# Mutating a nanobody against a bacterial corrinoid adenosyltransferase

Target, corrinoid adenosyltransferase: MSIYTRGGDRGRTRLVGGVRDKDDIRIEAYGTLDEANAFVGDAISRLDPIRDRDLAAHLLEIQQELFDCGADLAALPGKRPYKVHAEMTDRLEPLIDSYLAEALPVQRFIIPGGHPAAAALHVCRVLVRRAERRVVTLSHREEINPEVLRYLNRLSDFFFAAARAINARTGTGDIEYVRSPIVFRNSGGHNPSNPKLNPPDDPGGNA

Starting nanobody: QVQLVESGGGLVQPGRSLRLSCAASGYIVSIGVEAWYRQAPGKQRELVASIIVGDRAGYADSVKGRFTISRDNGKNTVYLQMNSLKPEDTAVYYCNVPSGRYWGQGTQVTVSS

Modelled complex:
């Protein structure tokens, strides 16, 4: 069996039961999720089997759940039960809190980077934020599973927290943005375990 | 739902080898993360070996070069090959799946003259 077809050679793709305009919008959303998932695999490849075995297990589960997100976006509403549900997002929240607690508090925005695994997790973070924007665009025109949006939003926080944890575990640490304002002045340096200090789409403010 | 069953422990002389097995059900070993821990009497449980995606393995310093973790996807089983055993390796050995906090019941390894 060949791994290629030729059905897409003319810049068109078909989805079951969709019109062409809906297919294009849904294909952009699905393609962005596929890209993000590929980079989760890259992040896993950079993990240490002893230091990071917990994170490796969670990222593998997340890769399965990103397929579930794609399946829900590709399905027309009402054709079958949705695969993504609230508990998938709810489970991320205590993990986010636990991973953030591994890192020392910061008073400023941080530069994405550090250890190669942390840098890869930051790539995952921004790609899932882009995927979320594509899904928001789709949701303005077509009915979607709203749990997909909630999941992708929380997942970007998970990748941020995991990247912080990796830099702490490796002794690499996070690099603060030198010209950042001090964002925790009134709390005496309270750490950014509260990620609501910056809007989700602020390019410098996911702290 | 997930069950982990360890086997292959026993009494051996120093310098000999044992191979431990962990048979899994309700969980797919080939796409997971698995680990071996051990607990000596009166001591805390300690990580011995871990295996992740791509069969990438890591080991505690006390066992590097002597122990090898592996898996057989056709049998859905994780192995710990233990060579050059020392009395300090005496412990109950446990198989673990971190993602779900699943543990086996353990298998005793005793290294003694």
């Amino acid at each position: 069996m060949s791994i290629y077809t030729r059905g897409g050679d003319r810049g068109r793709t078909r989805l079951v039961g969709g019109v062409r305009d809906k297919d294009d919008i849904r294909i952009e959303a699905y393609g962005t999720l596929d890209e993000a998932n590929a980079f989760v695999g890259d992040a896993i490849s950079r993990l240490d089997p002893i230091r990071d075995r917990d994170l490796a297990a969670h990222l593998l589960e997340i890769q399965q759940e990103l397929f579930d997100c794609g399946a829900d976006l590709a399905a027309l509403p009402g054709k079958r039960p949705y695969k993504v549900h609230a508990e998938m997002t709810d489970r991320l929240e205590p993990l986010i809190d636990s991973y953030l607690a591994e890192a020392l508090p910061v008073q400023r925005f941080i530069i994405p980077g550090g250890h190669p695994a942390a840098a890869a997790l930051h790539v995952c973070r921004v790609l899932v934020r882009r995927a979320e924007r594509r899904v928001v665009t789709l949701s303005h025109r077509e009915e979607i599973n709203p749990e997909v949006l909630r999941y992708l939003n929380r997942l970007s926080d998970f990748f941020f927290a995991a990247a912080r944890a990796i830099n702490a575990r490796t002794g690499t640490g996070d690099i603060e943005y030198v010209r950042s304002p001090i964002v925790f002045r009134n709390s005496g340096g309270h750490n950014p375990s509260n990620p609501k200090l910056n809007p989700p789409d602020d390019p410098g403010g996911n702290a | 739902q997930v069950q982990l069953v360890e086997s292959g422990g026993g009494l051996v002389q120093p310098g000999r080898s044992l191979r431990l097995s962990c048979a899994a059900s309700g969980y797919i070993v080939s796409i997971g993360v698995e680990a071996w821990y051990r607990q000596a009497p009166g001591k805390q449980r300690e990580l011995v070996a871990s295996i992740i995606v791509g069969d990438r393995a890591g080991y505690a310093d006390s066992v590097k070069g002597r122990f090898t973790i592996s898996r057989d996807n056709g049998k859905n089983t994780v192995y710990l090959q233990m060579n050059s055993l020392k009395p300090e390796d005496t412990a109950v050995y446990y198989c673990n799946v971190p993602s779900g906090r699943y543990w086996g019941q353990g298998t005793q390894v005793t290294v003694s003259s």

The site comprises the target's Leu47–Ile50 loop and flanking helical residues from Ile44 to Gln64. The nanobody's CDR2 lies along that loop, while its Val33 and framework residues Tyr37 and Leu47 meet target Arg53. Numbering is sequential along each chain and follows no antibody scheme, and all mutations are in the binder. Every structure and outcome here is a computed prediction, untested by experiment.

## 1. Ile31Leu + Ser50Asn

Ile31 in CDR1 grazes target Leu60. Ser50 in CDR2 hydrogen-bonds to the backbone of target Pro49 and rests against Arg53. The mutant is predicted to bind far worse than the starting design and has no reliable pose. Asparagine may be too large for serine's place, though the two effects cannot be separated.

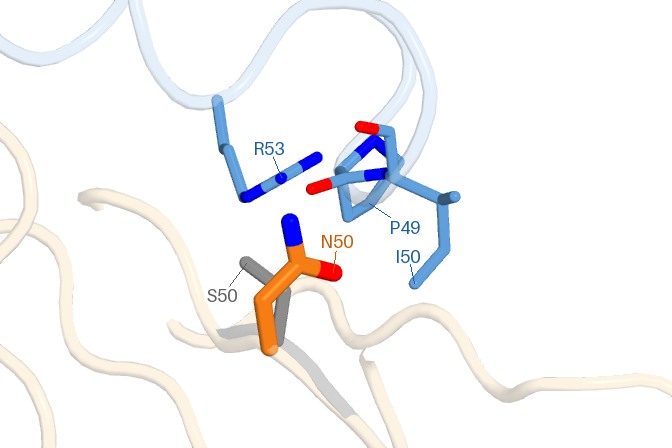
Ser50Asn overlaid on the earlier pose, with the old side chain gray, the new one orange, and target Pro49, Ile50 and Arg53 blue. Here and below, any dashes link polar atoms that lie close in one sampled model; the text follows the consensus of the predictions, so the two can differ.

## 2. Ala57Val + Ser99Ala

Binder Ala57 in CDR2 brushes target Pro49, and Ser99 in CDR3 lies against target Ala57. The modelled interface is essentially unchanged, so the starting design stays. Both replacements keep the old contacts, which suggests that the Ser99 hydroxyl contributes little.

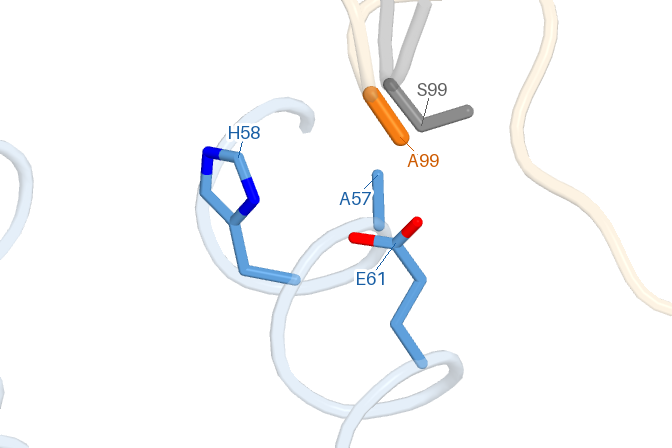
Ser99Ala beside target Ala57, His58 and Glu61.

## 3. Val33Tyr + Ser50Trp

Val33 in CDR1 contacts target Arg53, Ala56 and Ala57, while Ser50 bonds to the target's Pro49 backbone. The pair is predicted to destabilize the complex severely, and no dependable pose emerges. Two aromatic rings probably overfill the space around Arg53, and the serine hydroxyl is lost too.

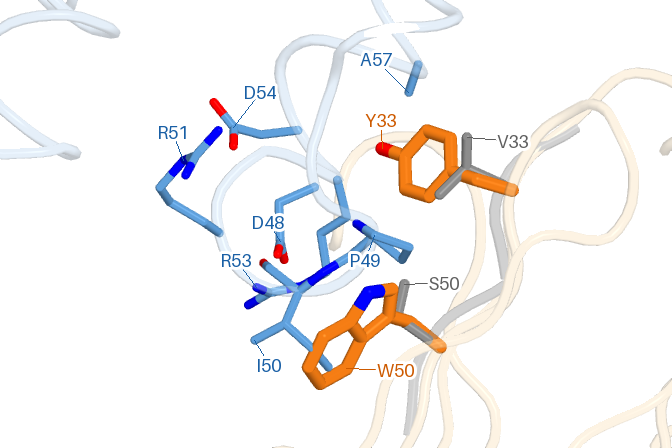
Val33Tyr + Ser50Trp overlaid on the earlier pose, near target Pro49, Arg53 and Ala57.

## 4. Val33Leu + Ser50Phe

The same two neighbours of target Arg53 now receive purely hydrophobic side chains. Predicted binding is again far worse, without a trustworthy pose. Phenylalanine's side chain cannot replace the hydrogen bond, and crowding remains plausible. Leu33 cannot be judged separately.

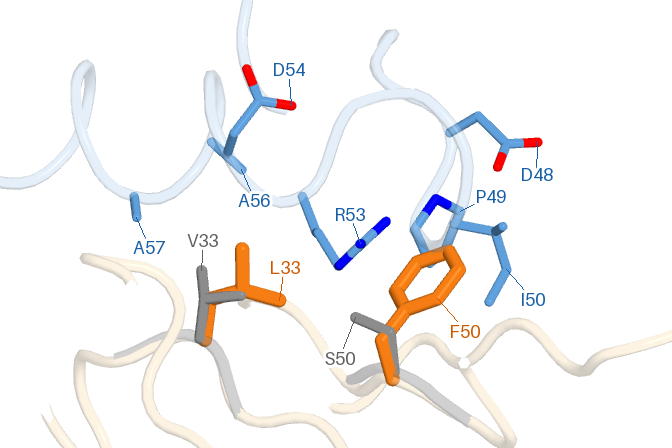
Val33Leu + Ser50Phe placed on the earlier pose, near target Pro49, Arg53 and Ala56.

## 5. Ile52Leu + Ser99Asp

Ile52 in CDR2 sits against target Pro49 and Ala56, and Ser99 against target Ala57. The modelled interface improves, making this the best design so far.

Leu52 keeps both partners, while Asp99 only skims target Ala57. Target Arg53 gains contact with binder Ala35 and trades its hydrogen bond from binder Tyr37 to Asn96. Ser50 now also packs against target Pro49, whereas Val33 loses target Ala57 and Val53 loses target Ile44. Leucine's branching may fit better, or aspartate's charge may suit the nearby arginine; neither is isolated.

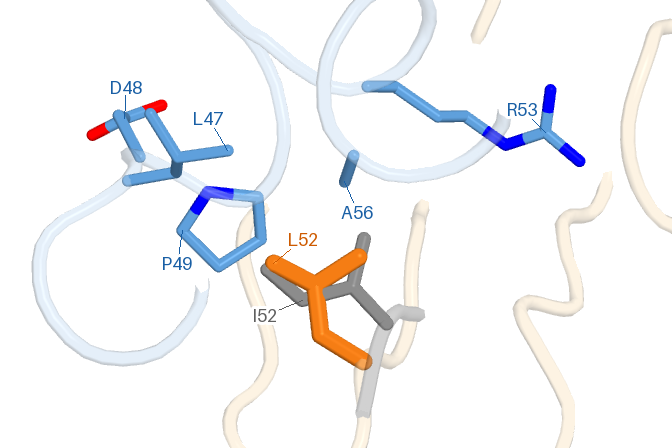
Ile52Leu among target Leu47, Pro49, Arg53 and Ala56.

## 6. Leu52Val + Ala57Ser

Leu52 spans target Pro49 and Ala56, while binder Ala57 just reaches Pro49. These mutations are expected to hurt and are dropped. Ser57 retains the faint contact and Val33 regains target Ala57, but Val52 no longer packs against Ala56. Valine seems too short to cover this hydrophobic patch.

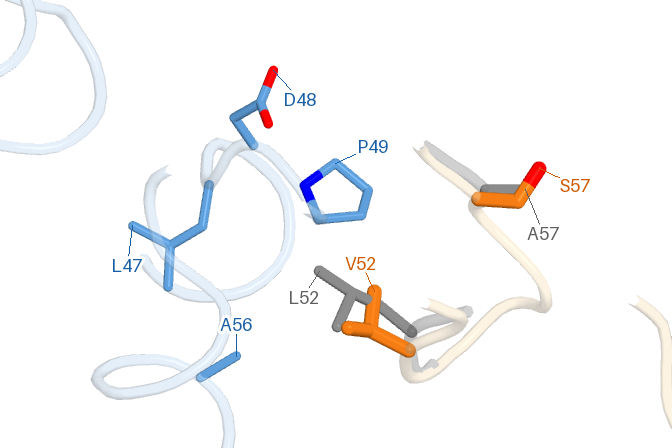
Leu52Val + Ala57Ser with target Leu47, Asp48, Pro49 and Ala56.

## 7. Arg56Asn + Gly58Asp

In CDR2, Arg56 hydrogen-bonds to the backbone of target Ile44, Ser45 and Leu47, and Gly58 lightly touches target Pro49 and Ile50. The mutant is predicted to bind much worse and cannot be placed confidently. Asparagine likely lacks arginine's reach to several carbonyls at once, and aspartate may crowd the target loop.

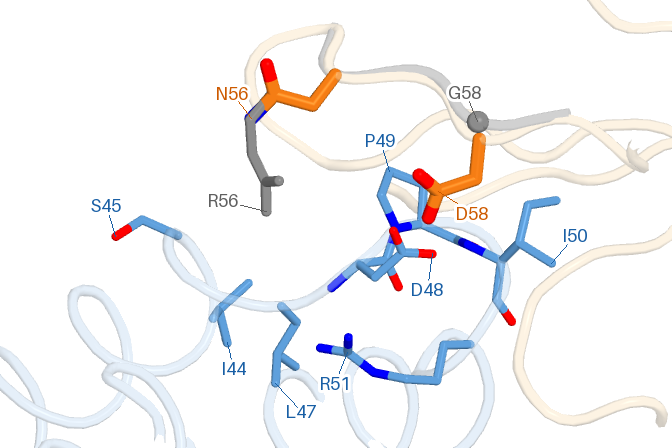
Arg56Asn + Gly58Asp overlaid on the earlier pose, near target Ile44, Ser45, Leu47, Pro49 and Ile50.

## 8. Glu34Asn + Val53Pro

Glu34 in CDR1 grazes target Arg53, and Val53 in CDR2 leans on target Leu60. Predicted binding stays about level, and neither mutation is kept. Asn34 remains peripheral, Pro53 preserves the Leu60 contact, and Val33 regains target Ala57. Proline's nonpolar ring appears to be an adequate substitute for valine.

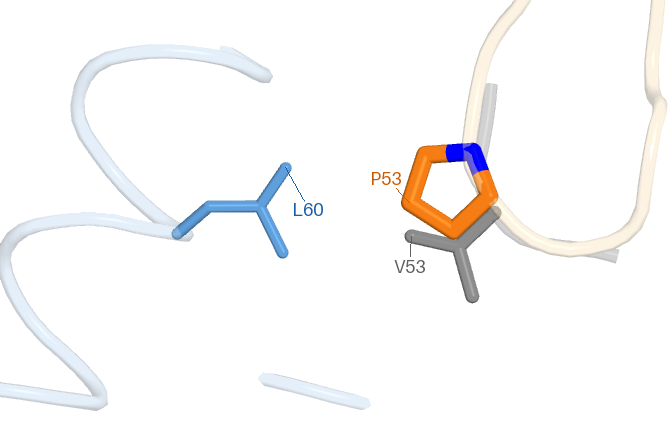
Val53Pro beside target Leu60.

## 9. Ala35Gln + Val53Pro

Ala35 in CDR1 contacts target Arg53, and Val53 meets target Leu60. This combination is predicted to stabilize the complex and becomes the best design so far.

Both new residues keep those partners. Target Arg53's hydrogen bond returns from binder Asn96 to Tyr37, Val33 exchanges target Arg53 for Ala57, and Ser50 loses its packing against target Pro49. Since Pro53 was also in the neutral mutant 8, Gln35 is the likelier contributor, perhaps by repositioning the arginine with its longer side chain.

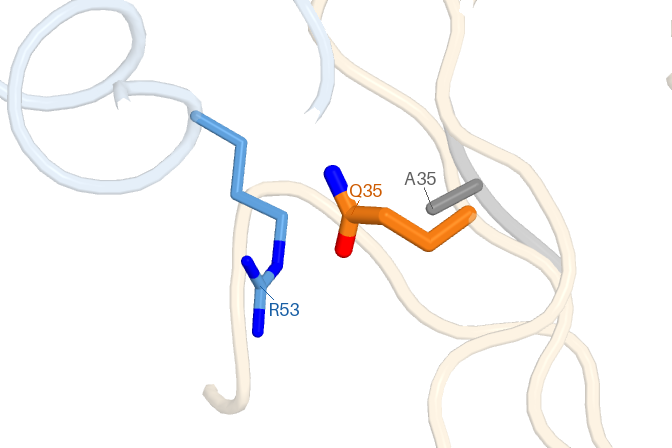
Ala35Gln beside target Arg53.

## 10. Ser30Arg + Pro98Gly

Ser30 in CDR1 has no persistent target contact, while Pro98 in CDR3 rests on target Ala57. The mutant is predicted to bind better, and both mutations carry forward. Arg30 also lacks a steady partner, Gly98 scarcely touches Ala57, and binder Pro53 gains target Ile44. Removing a rigid proline might let the binder settle differently, but the contacts at the mutated positions do not explain the gain.

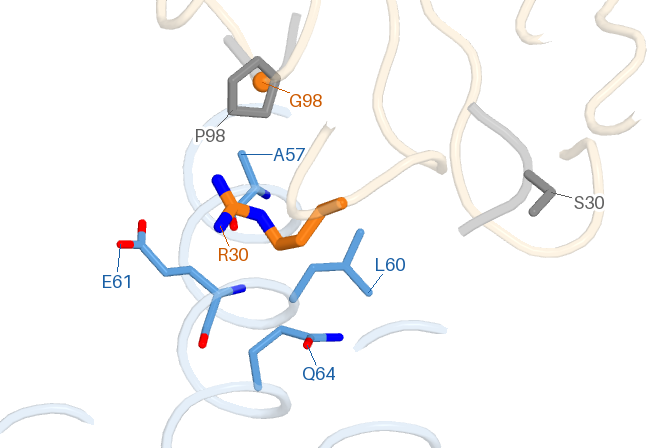
Ser30Arg + Pro98Gly, with the old binder overlaid on the new pose, near target Ala57, Leu60, Glu61 and Gln64.

## 11. Gly32Leu + Arg56Ser

Gly32 in CDR1 brushes target Leu60, and Arg56 holds the backbone of target Ile44, Ser45 and Leu47. The modelled interface deteriorates relative to mutant 10. Leu32 adds no substantial packing, and Ser56 merely skims target Leu47 and Pro49. The lost backbone hydrogen bonds are the probable cause, consistent with mutant 7.

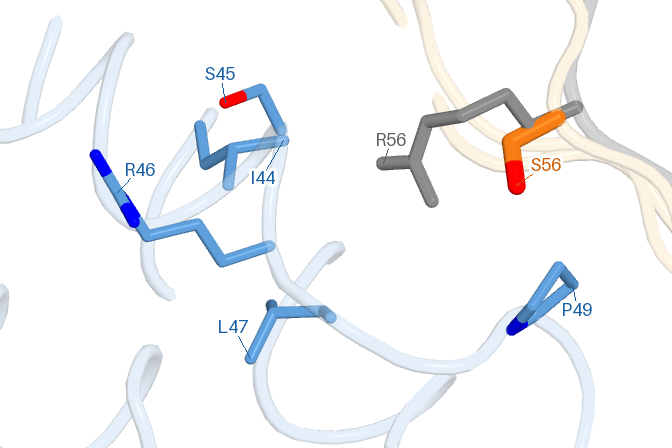
Arg56Ser with target Ile44, Ser45, Arg46, Leu47 and Pro49.

## 12. Ala57Ile + Gly58Leu

Binder Ala57 and Gly58 both lightly touch target Pro49, and Gly58 also grazes Ile50. The pair is expected to hurt greatly, and no reliable pose results. Valine was tolerated at binder position 57, so suspicion falls more on position 58, which may need glycine's small size or backbone freedom.

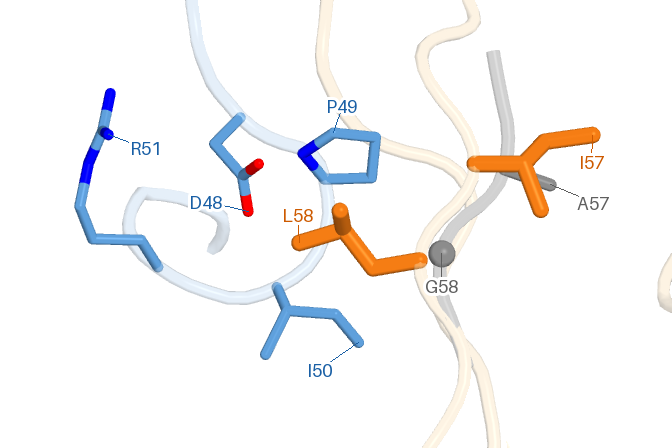
Ala57Ile + Gly58Leu placed on the earlier pose, beside target Asp48, Pro49, Ile50 and Arg51.

## 13. Arg30Gln + Leu52Asp

Arg30 has no lasting partner, whereas Leu52 now nestles among target Leu47, Pro49 and Ala56. Strong destabilization of the complex is predicted, with no dependable pose. Burying a carboxylate against this nonpolar patch is the likely penalty.

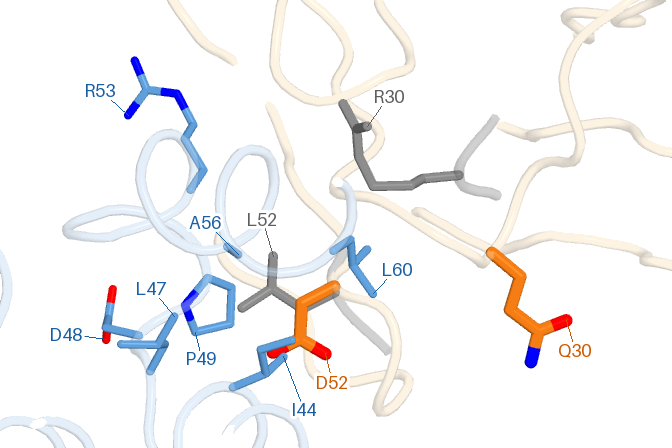
Arg30Gln + Leu52Asp overlaid on the earlier pose, with target Leu47, Pro49 and Ala56.

## 14. Leu52Val + Asp99Ala

Leu52 covers the same patch. In the best design so far, Asp99 contacts target Arg53 and Asp54 and forms a salt bridge with the arginine. The mutant is predicted to bind worse. Val52 keeps only Pro49, and Ala99 touches Arg53 without pairing charges. Both losses may matter, and the first echoes mutant 6.

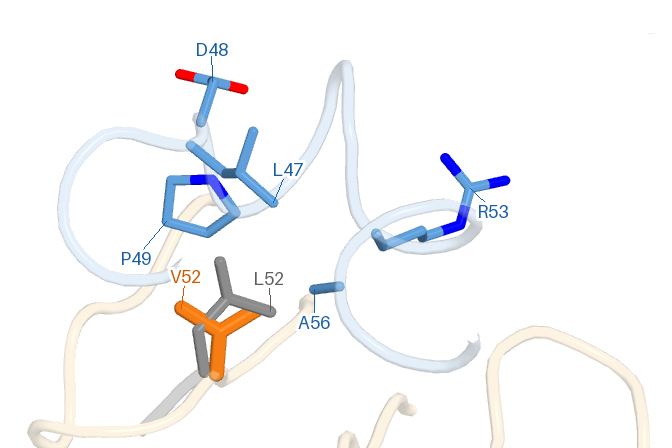
Leu52Val among target Leu47, Pro49, Arg53 and Ala56.

## 15. Leu52Thr + Pro53Asn

Leu52 contacts target Leu47, Pro49 and Ala56, while Pro53 lies on target Ile44 and Leu60. These mutations are expected to hurt badly, and the binder's placement becomes uncertain. Two polar side chains probably make poor partners for this hydrophobic surface.

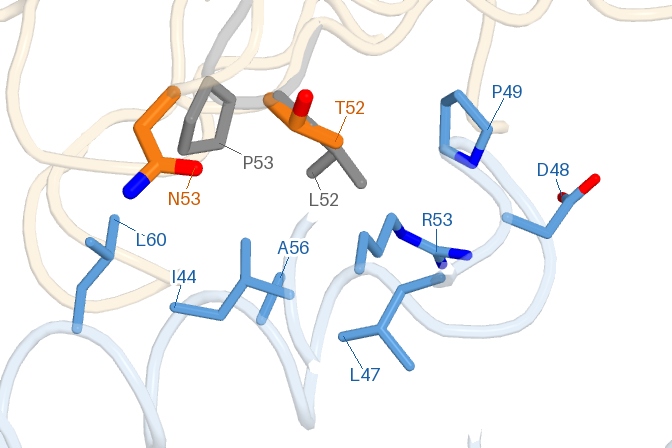
Leu52Thr + Pro53Asn placed on the earlier pose, near target Ile44, Pro49, Ala56 and Leu60.

## 16. Arg30Asn + Ser50Asn

Arg30 makes no steady contact, and Ser50 hydrogen-bonds to the target's Pro49 backbone. The modelled interface deteriorates sharply. Asn50 keeps that bond and presses on target Arg53, which loses its contact with binder Gln35 and its hydrogen bond to Tyr37. Leu52 also loses target Leu47. Extra bulk at position 50 seems to disturb its neighbours, an inference that fits asparagine, phenylalanine and tryptophan alike.

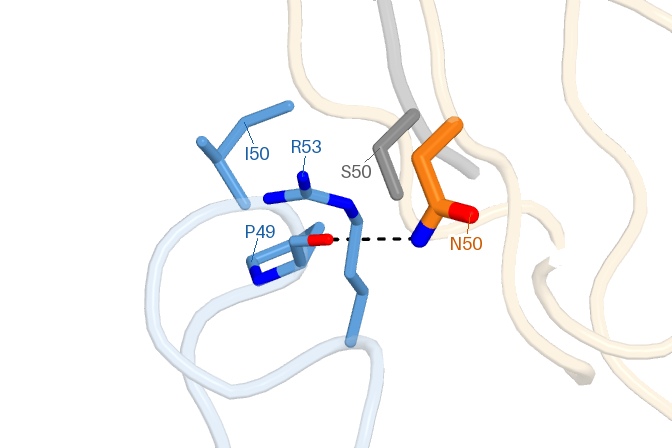
Ser50Asn beside target Pro49, Ile50 and Arg53.

## The final design

Mutant 10 is the best overall and is predicted to bind far better than the start, with a confidently modelled interface. It carries Ser30Arg + Ala35Gln + Ile52Leu + Val53Pro + Pro98Gly + Ser99Asp.

Final sequence: QVQLVESGGGLVQPGRSLRLSCAASGYIVRIGVEQWYRQAPGKQRELVASILPGDRAGYADSVKGRFTISRDNGKNTVYLQMNSLKPEDTAVYYCNVGDGRYWGQGTQVTVSS

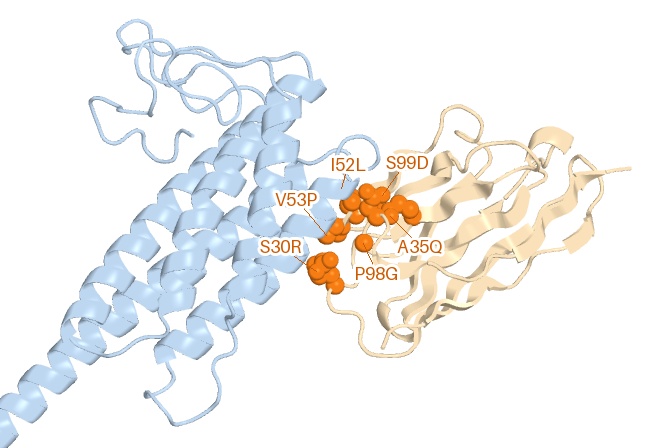
The whole final complex, with the target pale blue, the binder pale orange, and side chains that differ from the start as orange spheres.

## What this target wants

The predictions favor nonpolar coverage of the target's hydrophobic surface: binder Leu52 on target Leu47, Pro49 and Ala56, binder Pro53 on target Ile44 and Leu60, and binder Val33 on target Ala56, Ala57 and Leu60. They also favor hydrogen bonds to the target backbone, from a long arginine at binder position 56 and a small serine at 50.

Target Arg53 is best surrounded by binder Gln35 and Leu47 for packing, Tyr37 for a hydrogen bond and Asp99 for a salt bridge. Binder Arg101 adds another salt bridge, with target Glu61.

The predictions argue against larger residues at binder positions 50 and 58, short or polar ones at 52, and shortening Arg56. Because every mutant carries two changes, these single-position preferences remain inferences.